The target was the DNA sulfur modification protein DndE from Aquificae.

Target sequence: MKFNRIILDKKISQKLFILKGRTGLTPNILCRFGLILSLKDPTVPDPKWYKQDGQELMRHVLLGDLDTILICLFKQRAYRDGVNLKDEKLLLELFRAHINRGAELLYNRIKNLSSIKELIDL

Starting minibinder sequence: MSEEEKEKLFKLAAELLEIYMIIEAYENKGELPPSLKKLAKEIKKTIAELKKDFKAYMDEDDEKAEEKFIKRLMKFMEDMPKFRKKIKKELKK

This is the structural model for those sequences.
Amino acid sequence: MKFNRIILDKKISQKLFILKGRTGLTPNILCRFGLILSLKDPTVPDPKWYKQDGQELMRHVLLGDLDTILICLFKQRAYRDGVNLKDEKLLLELFRAHINRGAELLYNRIKNLSSIKELIDL
Amino acid sequence: MSEEEKEKLFKLAAELLEIYMIIEAYENKGELPPSLKKLAKEIKKTIAELKKDFKAYMDEDDEKAEEKFIKRLMKFMEDMPKFRKKIKKELKK
Repeated sequence: MKFNRIILDKKISQKLFILKGRTGLTPNILCRFGLILSLKDPTVPDPKWYKQDGQELMRHVLLGDLDTILICLFKQRAYRDGVNLKDEKLLLELFRAHINRGAELLYNRIKNLSSIKELIDL
Repeated sequence: MSEEEKEKLFKLAAELLEIYMIIEAYENKGELPPSLKKLAKEIKKTIAELKKDFKAYMDEDDEKAEEKFIKRLMKFMEDMPKFRKKIKKELKK
């Protein structure tokens, strides 16, 4: 899957900024936690829910040293959802949707750094 | 491998990655309890090994590389309940 950056919805970017204040974690780290939470959610996020008018995240900042593992987990979820893994445009749209939805789910669950450990139980 | 078994390994990989990221977040904040330092070392080593295996085998023969990656995850499956239990216990605050 090929991309150099993603652009988040402005409302999601604002929630990540609030989460940074709550947890002391940067938006890129928060997005990684959110991505896993979204991949475990039984529903498929709709790319049309989110605009591309907010924070820009370079791929290497967003995924860091976990790039290969996180992309693999996403592709396995997409495969399970019946997505053609050769449809690169749809894969990128869904990945961006999962990042946005994940940050939203995290915002709703996480009140401070201590709350992060609760993700283990999901 | 069956689709059911792939689903179990997906969940296992997600859990391992969550534990790793939680440990890293607490370490970066200087808040990781000393009682978890040995476990943190074990988890970091496991992640480093999985990254190497995955990178080495995902080049051109994705099916074969995926099977080997899954096999290494199964190697650590027995320890996952122990890791989860210890994390929950030591991070109660």

All structures and binding effects described here were computed, and none is an experimental finding.

The first design carried M21L, in the binder's first helix, where methionine lay against target R32, F33, I36 and L66. Taken alone, the variant was predicted to bind about as tightly as the baseline, the starting design, which was kept. Leucine lost I36 but held the rest, while binder A14, L17 and A25 gained contacts. Another sizeable hydrophobic side chain apparently served this largely nonpolar patch.

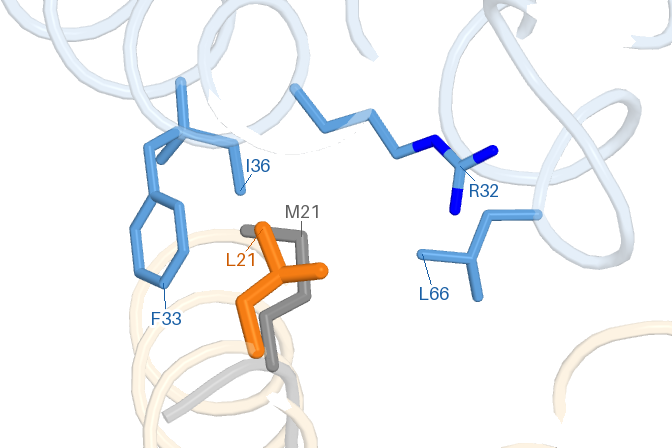
M21L beside target R32, F33, I36 and L66, with the old side chain gray, the new one orange and target residues blue. Dashes in these pictures mark polar contacts in a single prediction; a bond that most other predictions lack is treated as absent in the text.

M21G removed the same side chain altogether. The edit severely compromised predicted affinity, and no reliable binding mode emerged. Glycine probably left the patch uncovered, and its flexibility may also have loosened the helix.

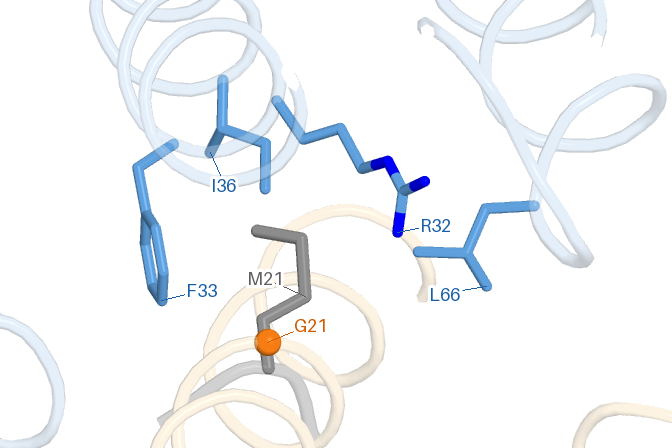
M21G with target R32, F33, I36 and L66.

K51V, in the second helix, replaced a lysine resting on target I69. For modelled binding, it was detrimental. Valine only grazed target D65 and T68, and a new salt bridge from binder K88 to target E118 did not compensate. The position seemed to need a longer reach.

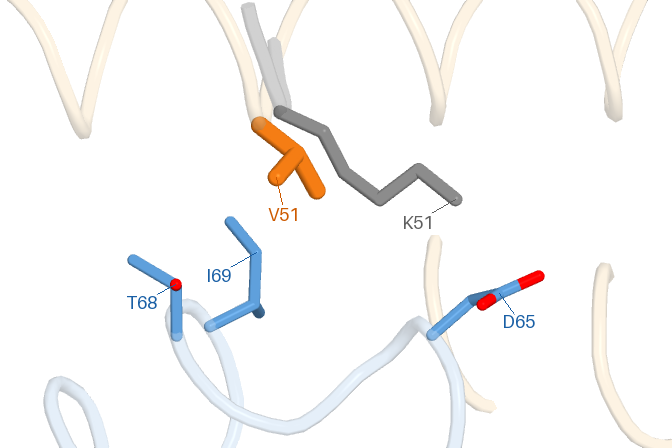
K51V near target D65, T68 and I69.

K93L changed the binder's C-terminal residue, which had no stable contact with the target. The prediction classed it as strongly affinity-reducing. Leucine settled against target S114 and K117, while binder L91 lost K117 and binder F10 traded target R77 for C72. A hydrophobic terminus may have disturbed the placement of the tail.

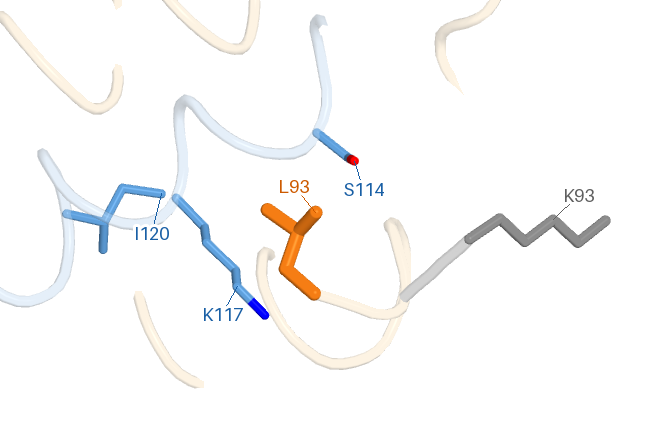
K93L near target S114, K117 and I120, with the old binder laid onto the new pose.

M21A left only a methyl group where methionine had met target R32, F33, I36 and L66. In this variant, the computed interaction was greatly weakened, and the complex could not be modelled with confidence. Since alanine favors helices, missing bulk was a likelier explanation than backbone flexibility, here and for glycine.

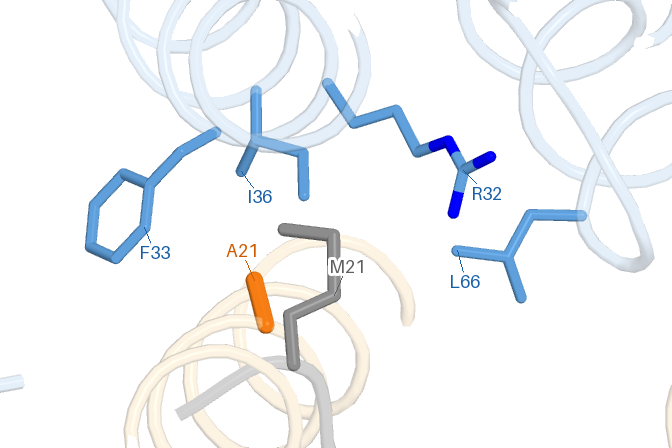
M21A with target R32, F33, I36 and L66.

F10I replaced a first-helix ring that lay against target L73, Q76 and R77. The variant behaved in the model as a poorer binder. Isoleucine retained L73 and Q76 but not R77, and its compact, branched shape probably covered the surface less well.

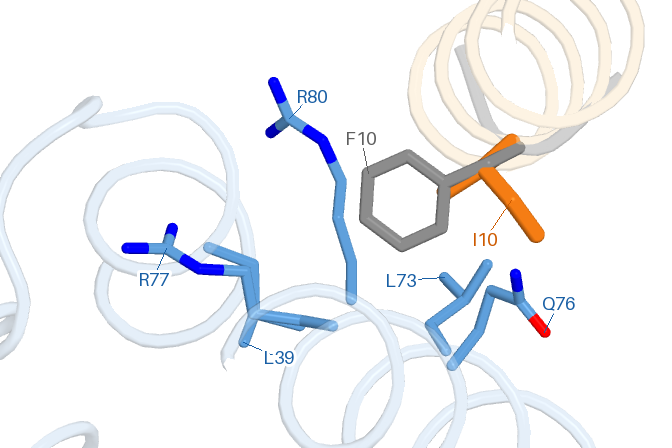
F10I among target L39, L73, Q76, R77 and R80.

K6L altered a first-helix lysine that just brushed target Q76. Taken alone, it was expected to bind more tightly, and it became the baseline. Leucine also only brushed Q76, while binder F10 shifted from target R77 toward C72. These contacts did not clearly explain the gain.

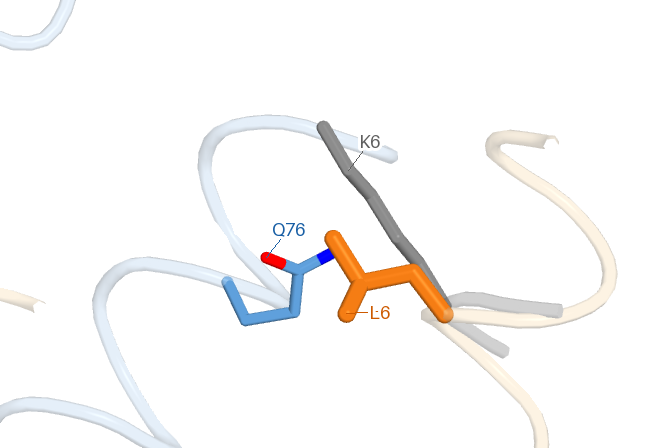
K6L near target Q76.

F54G stripped the second helix of a ring that rested on target I69 and C72. The edit compromised predicted affinity and was dropped. Glycine scarcely reached target T68 and C72, and among other rearrangements binder L17 lost target L70. The loss of nonpolar cover, perhaps with a less stable helix, was the likely cost.

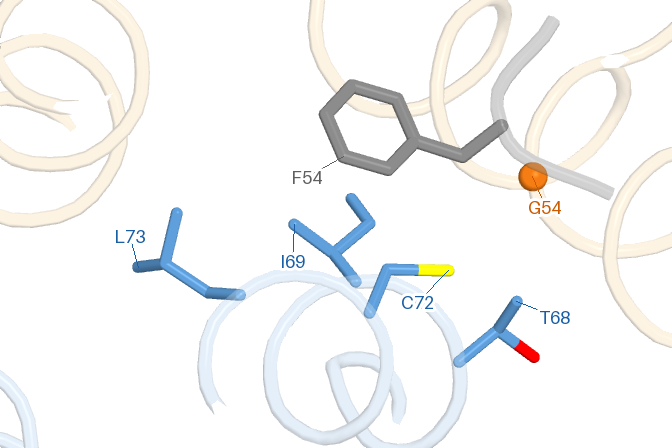
F54G near target T68, I69, C72 and L73.

A25V enlarged a first-helix residue that touched target L25. For computed binding, it was roughly neutral and was not retained. Valine added target F33, and binder Y57 reached target C72. There seemed to be room for a little more bulk, but no reward for it.

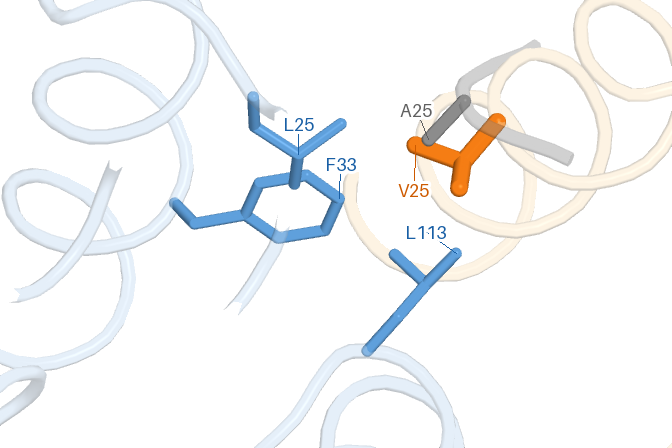
A25V beside target L25, F33 and L113.

L17F placed a ring in the first helix where leucine nestled among target I36, L66, I69 and L70. The model marked it as sharply affinity-reducing and gave no trustworthy arrangement of the complex. This aliphatic pocket probably fitted leucine too closely to accept a larger, rigid group.

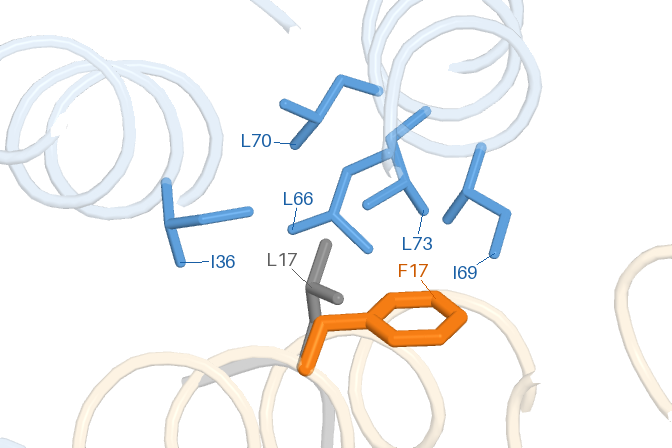
L17F among target I36, L66, I69, L70 and L73.

R84K exchanged one basic residue for another in the third helix, where arginine lay on target I120. The predicted interaction was strengthened, and the edit joined K6L in the baseline. Lysine kept that contact and donated a hydrogen bond to the I120 backbone, although binder I22 lost touch with I120. The new bond to the target's C-terminal loop plausibly supplied the gain.

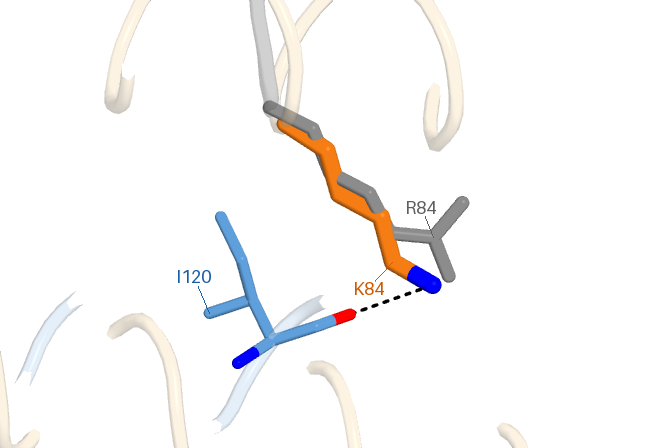
R84K beside target I120.

F10Y added a hydroxyl to the ring, which now contacted target C72, L73 and Q76. The variant behaved computationally as a weaker binder. Tyrosine lost C72, and binder K51 lost target D65. The hydroxyl made no evident hydrogen bond to the target, so it may have been accommodated at a cost.

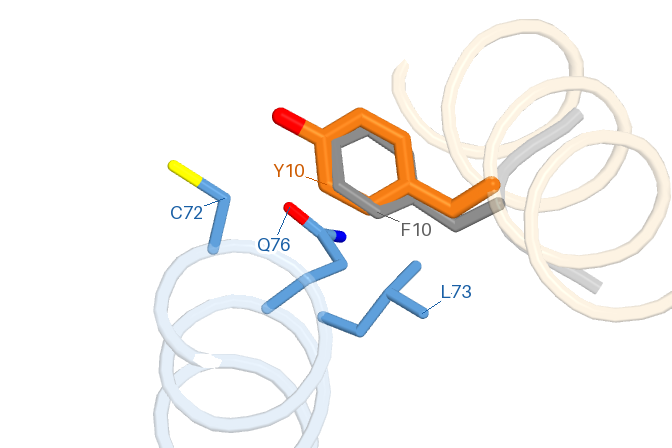
F10Y beside target C72, L73 and Q76.

F10M offered target C72, L73 and Q76 a flexible chain in place of the ring. Taken alone, it was predicted to bind less tightly than the baseline. Methionine touched the same residues, so contacts alone did not account for the decline. A flat, rigid side chain may simply have fitted better.

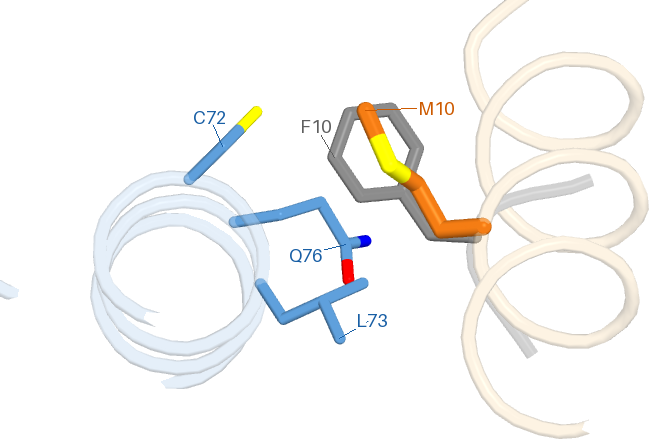
F10M beside target C72, L73 and Q76.

K93L was tried again on the K6L/R84K baseline, where the terminal lysine skimmed target S114. The edit compromised modelled affinity. The binder adopted a different pose, in which leucine had no lasting target contact. Leucine was thus disfavored whether or not it touched the target, suggesting an indirect effect.

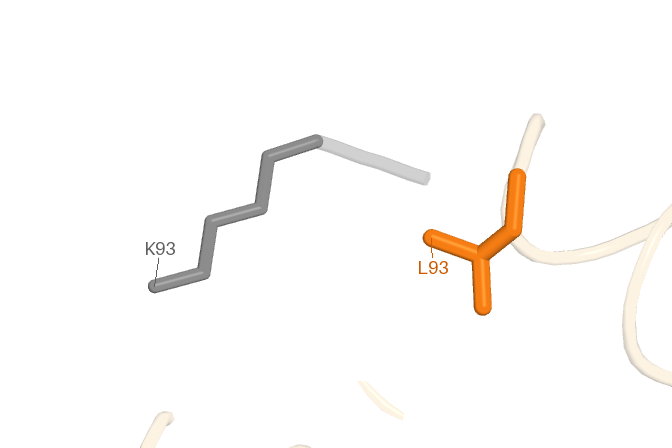
K93L with the old binder laid onto the new pose and no target residue close enough to be drawn.

A14L/F54I changed a first-helix alanine that touched target L73 and the second-helix phenylalanine on target I69 and C72. For predicted binding, the pair was beneficial, and both edits entered the baseline. Binder L14 spanned target I36, L39, K40 and L73, while binder I54 lay on target T68 and C72. Elsewhere, binder F10 regained target R77 and binder I22 regained target I120, but binder E3, Y26 and K88 lost contacts. Leucine may have filled space that alanine left empty, although neither edit was tested alone and the credit could not be divided.

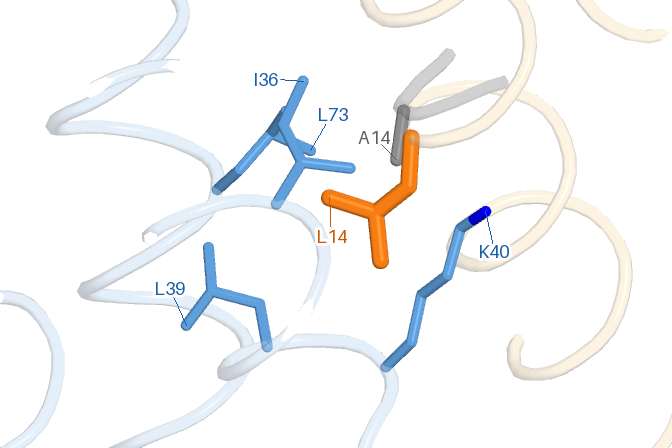
A14L among target I36, L39, K40 and L73.

M21G was repeated on this baseline, where methionine still met target R32, F33, I36 and L66. It was computed to be affinity-reducing, though less drastically than before. A pose survived, with glycine only just touching F33, but binder E18 lost target L119 and binder K51 lost its salt bridge to target D65. The intervening edits may have cushioned the missing bulk without replacing it.

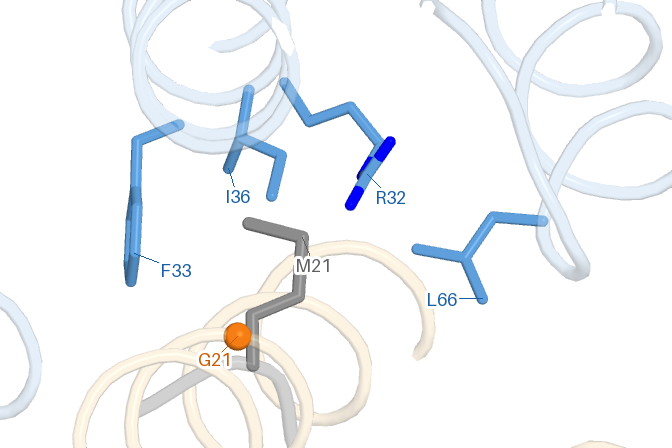
M21G with target R32, F33, I36 and L66.

F10Y was also revisited, with the ring now against target L73, Q76 and R77. In this variant, the predicted interaction was about preserved, and the baseline stood. Tyrosine kept those contacts, reached target L39 and formed a hydrogen bond to its backbone. Finding a partner for the hydroxyl may have erased the earlier penalty.

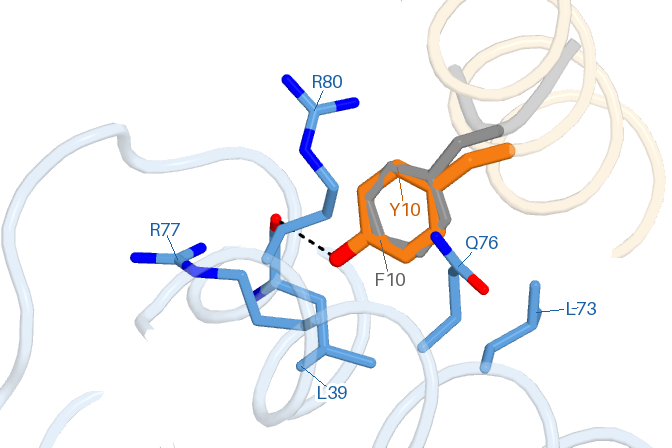
F10Y among target L39, L73, Q76, R77 and R80.

K51Y replaced a lysine that rested on target I69 and formed a salt bridge with target D65. The variant behaved in the model much like the baseline and was not adopted. Tyrosine lay across target D65, L66, T68 and I69 and made a hydrogen bond to T68. This broader contact apparently offset the lost charge pair, supporting the idea that reach mattered here.

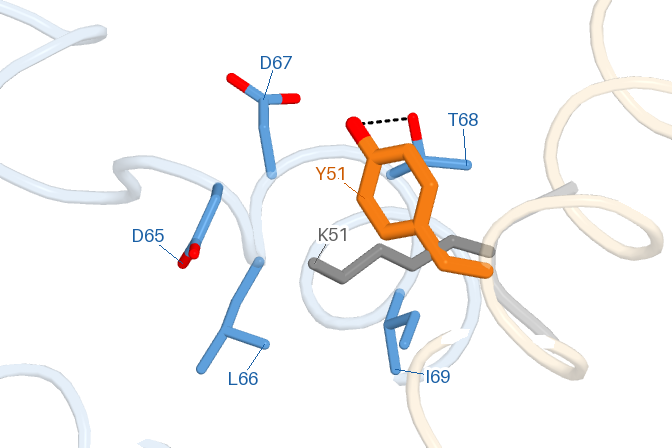
K51Y beside target D65, L66, D67, T68 and I69.

The best design was K6L/A14L/F54I/R84K, which had a confidently modelled interface and was predicted to bind far better than the start.

Final sequence: MSEEELEKLFKLALELLEIYMIIEAYENKGELPPSLKKLAKEIKKTIAELKKDIKAYMDEDDEKAEEKFIKRLMKFMEDMPKFKKKIKKELKK

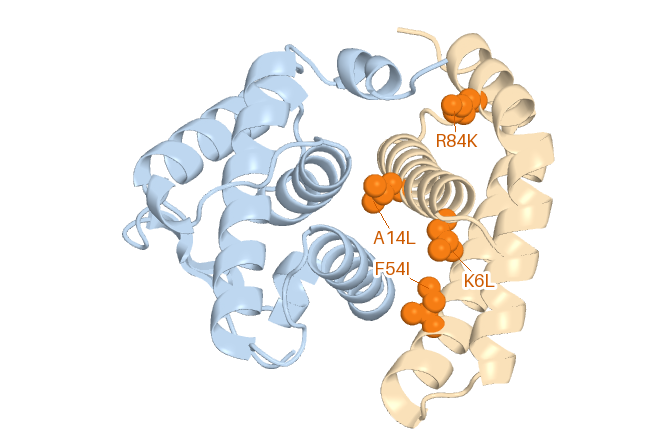
The whole final complex, with the target pale blue, the binder pale orange and the side chains that differ from the start as orange spheres.

The predictions favored a binder that laid well-fitted hydrophobic side chains from its first helix across target F33, I36, L66, I69, L70 and L73. Binder position 17 preferred leucine to phenylalanine, and position 21 needed the bulk of methionine or leucine. Position 10 did best with phenylalanine, matched by tyrosine only when it bonded to the target backbone. Leucine at 14 was favored together with isoleucine at 54, and leucine at 6 helped for reasons that remained unclear.

Around this core, the models favored a long side chain, lysine or tyrosine, at binder position 51 near target D65 and I69. They also favored lysine at binder position 84 against the target's C-terminal loop, where its backbone hydrogen bond went to D121 in the final model. Salt bridges from binder E7, E18 and K88 to target R80, K40 and E118 were present but untested. The substitutions to avoid, by these predictions, were glycine or alanine at binder position 21, phenylalanine at 17, isoleucine or methionine at 10, valine at 51, glycine at 54 and leucine at the C terminus.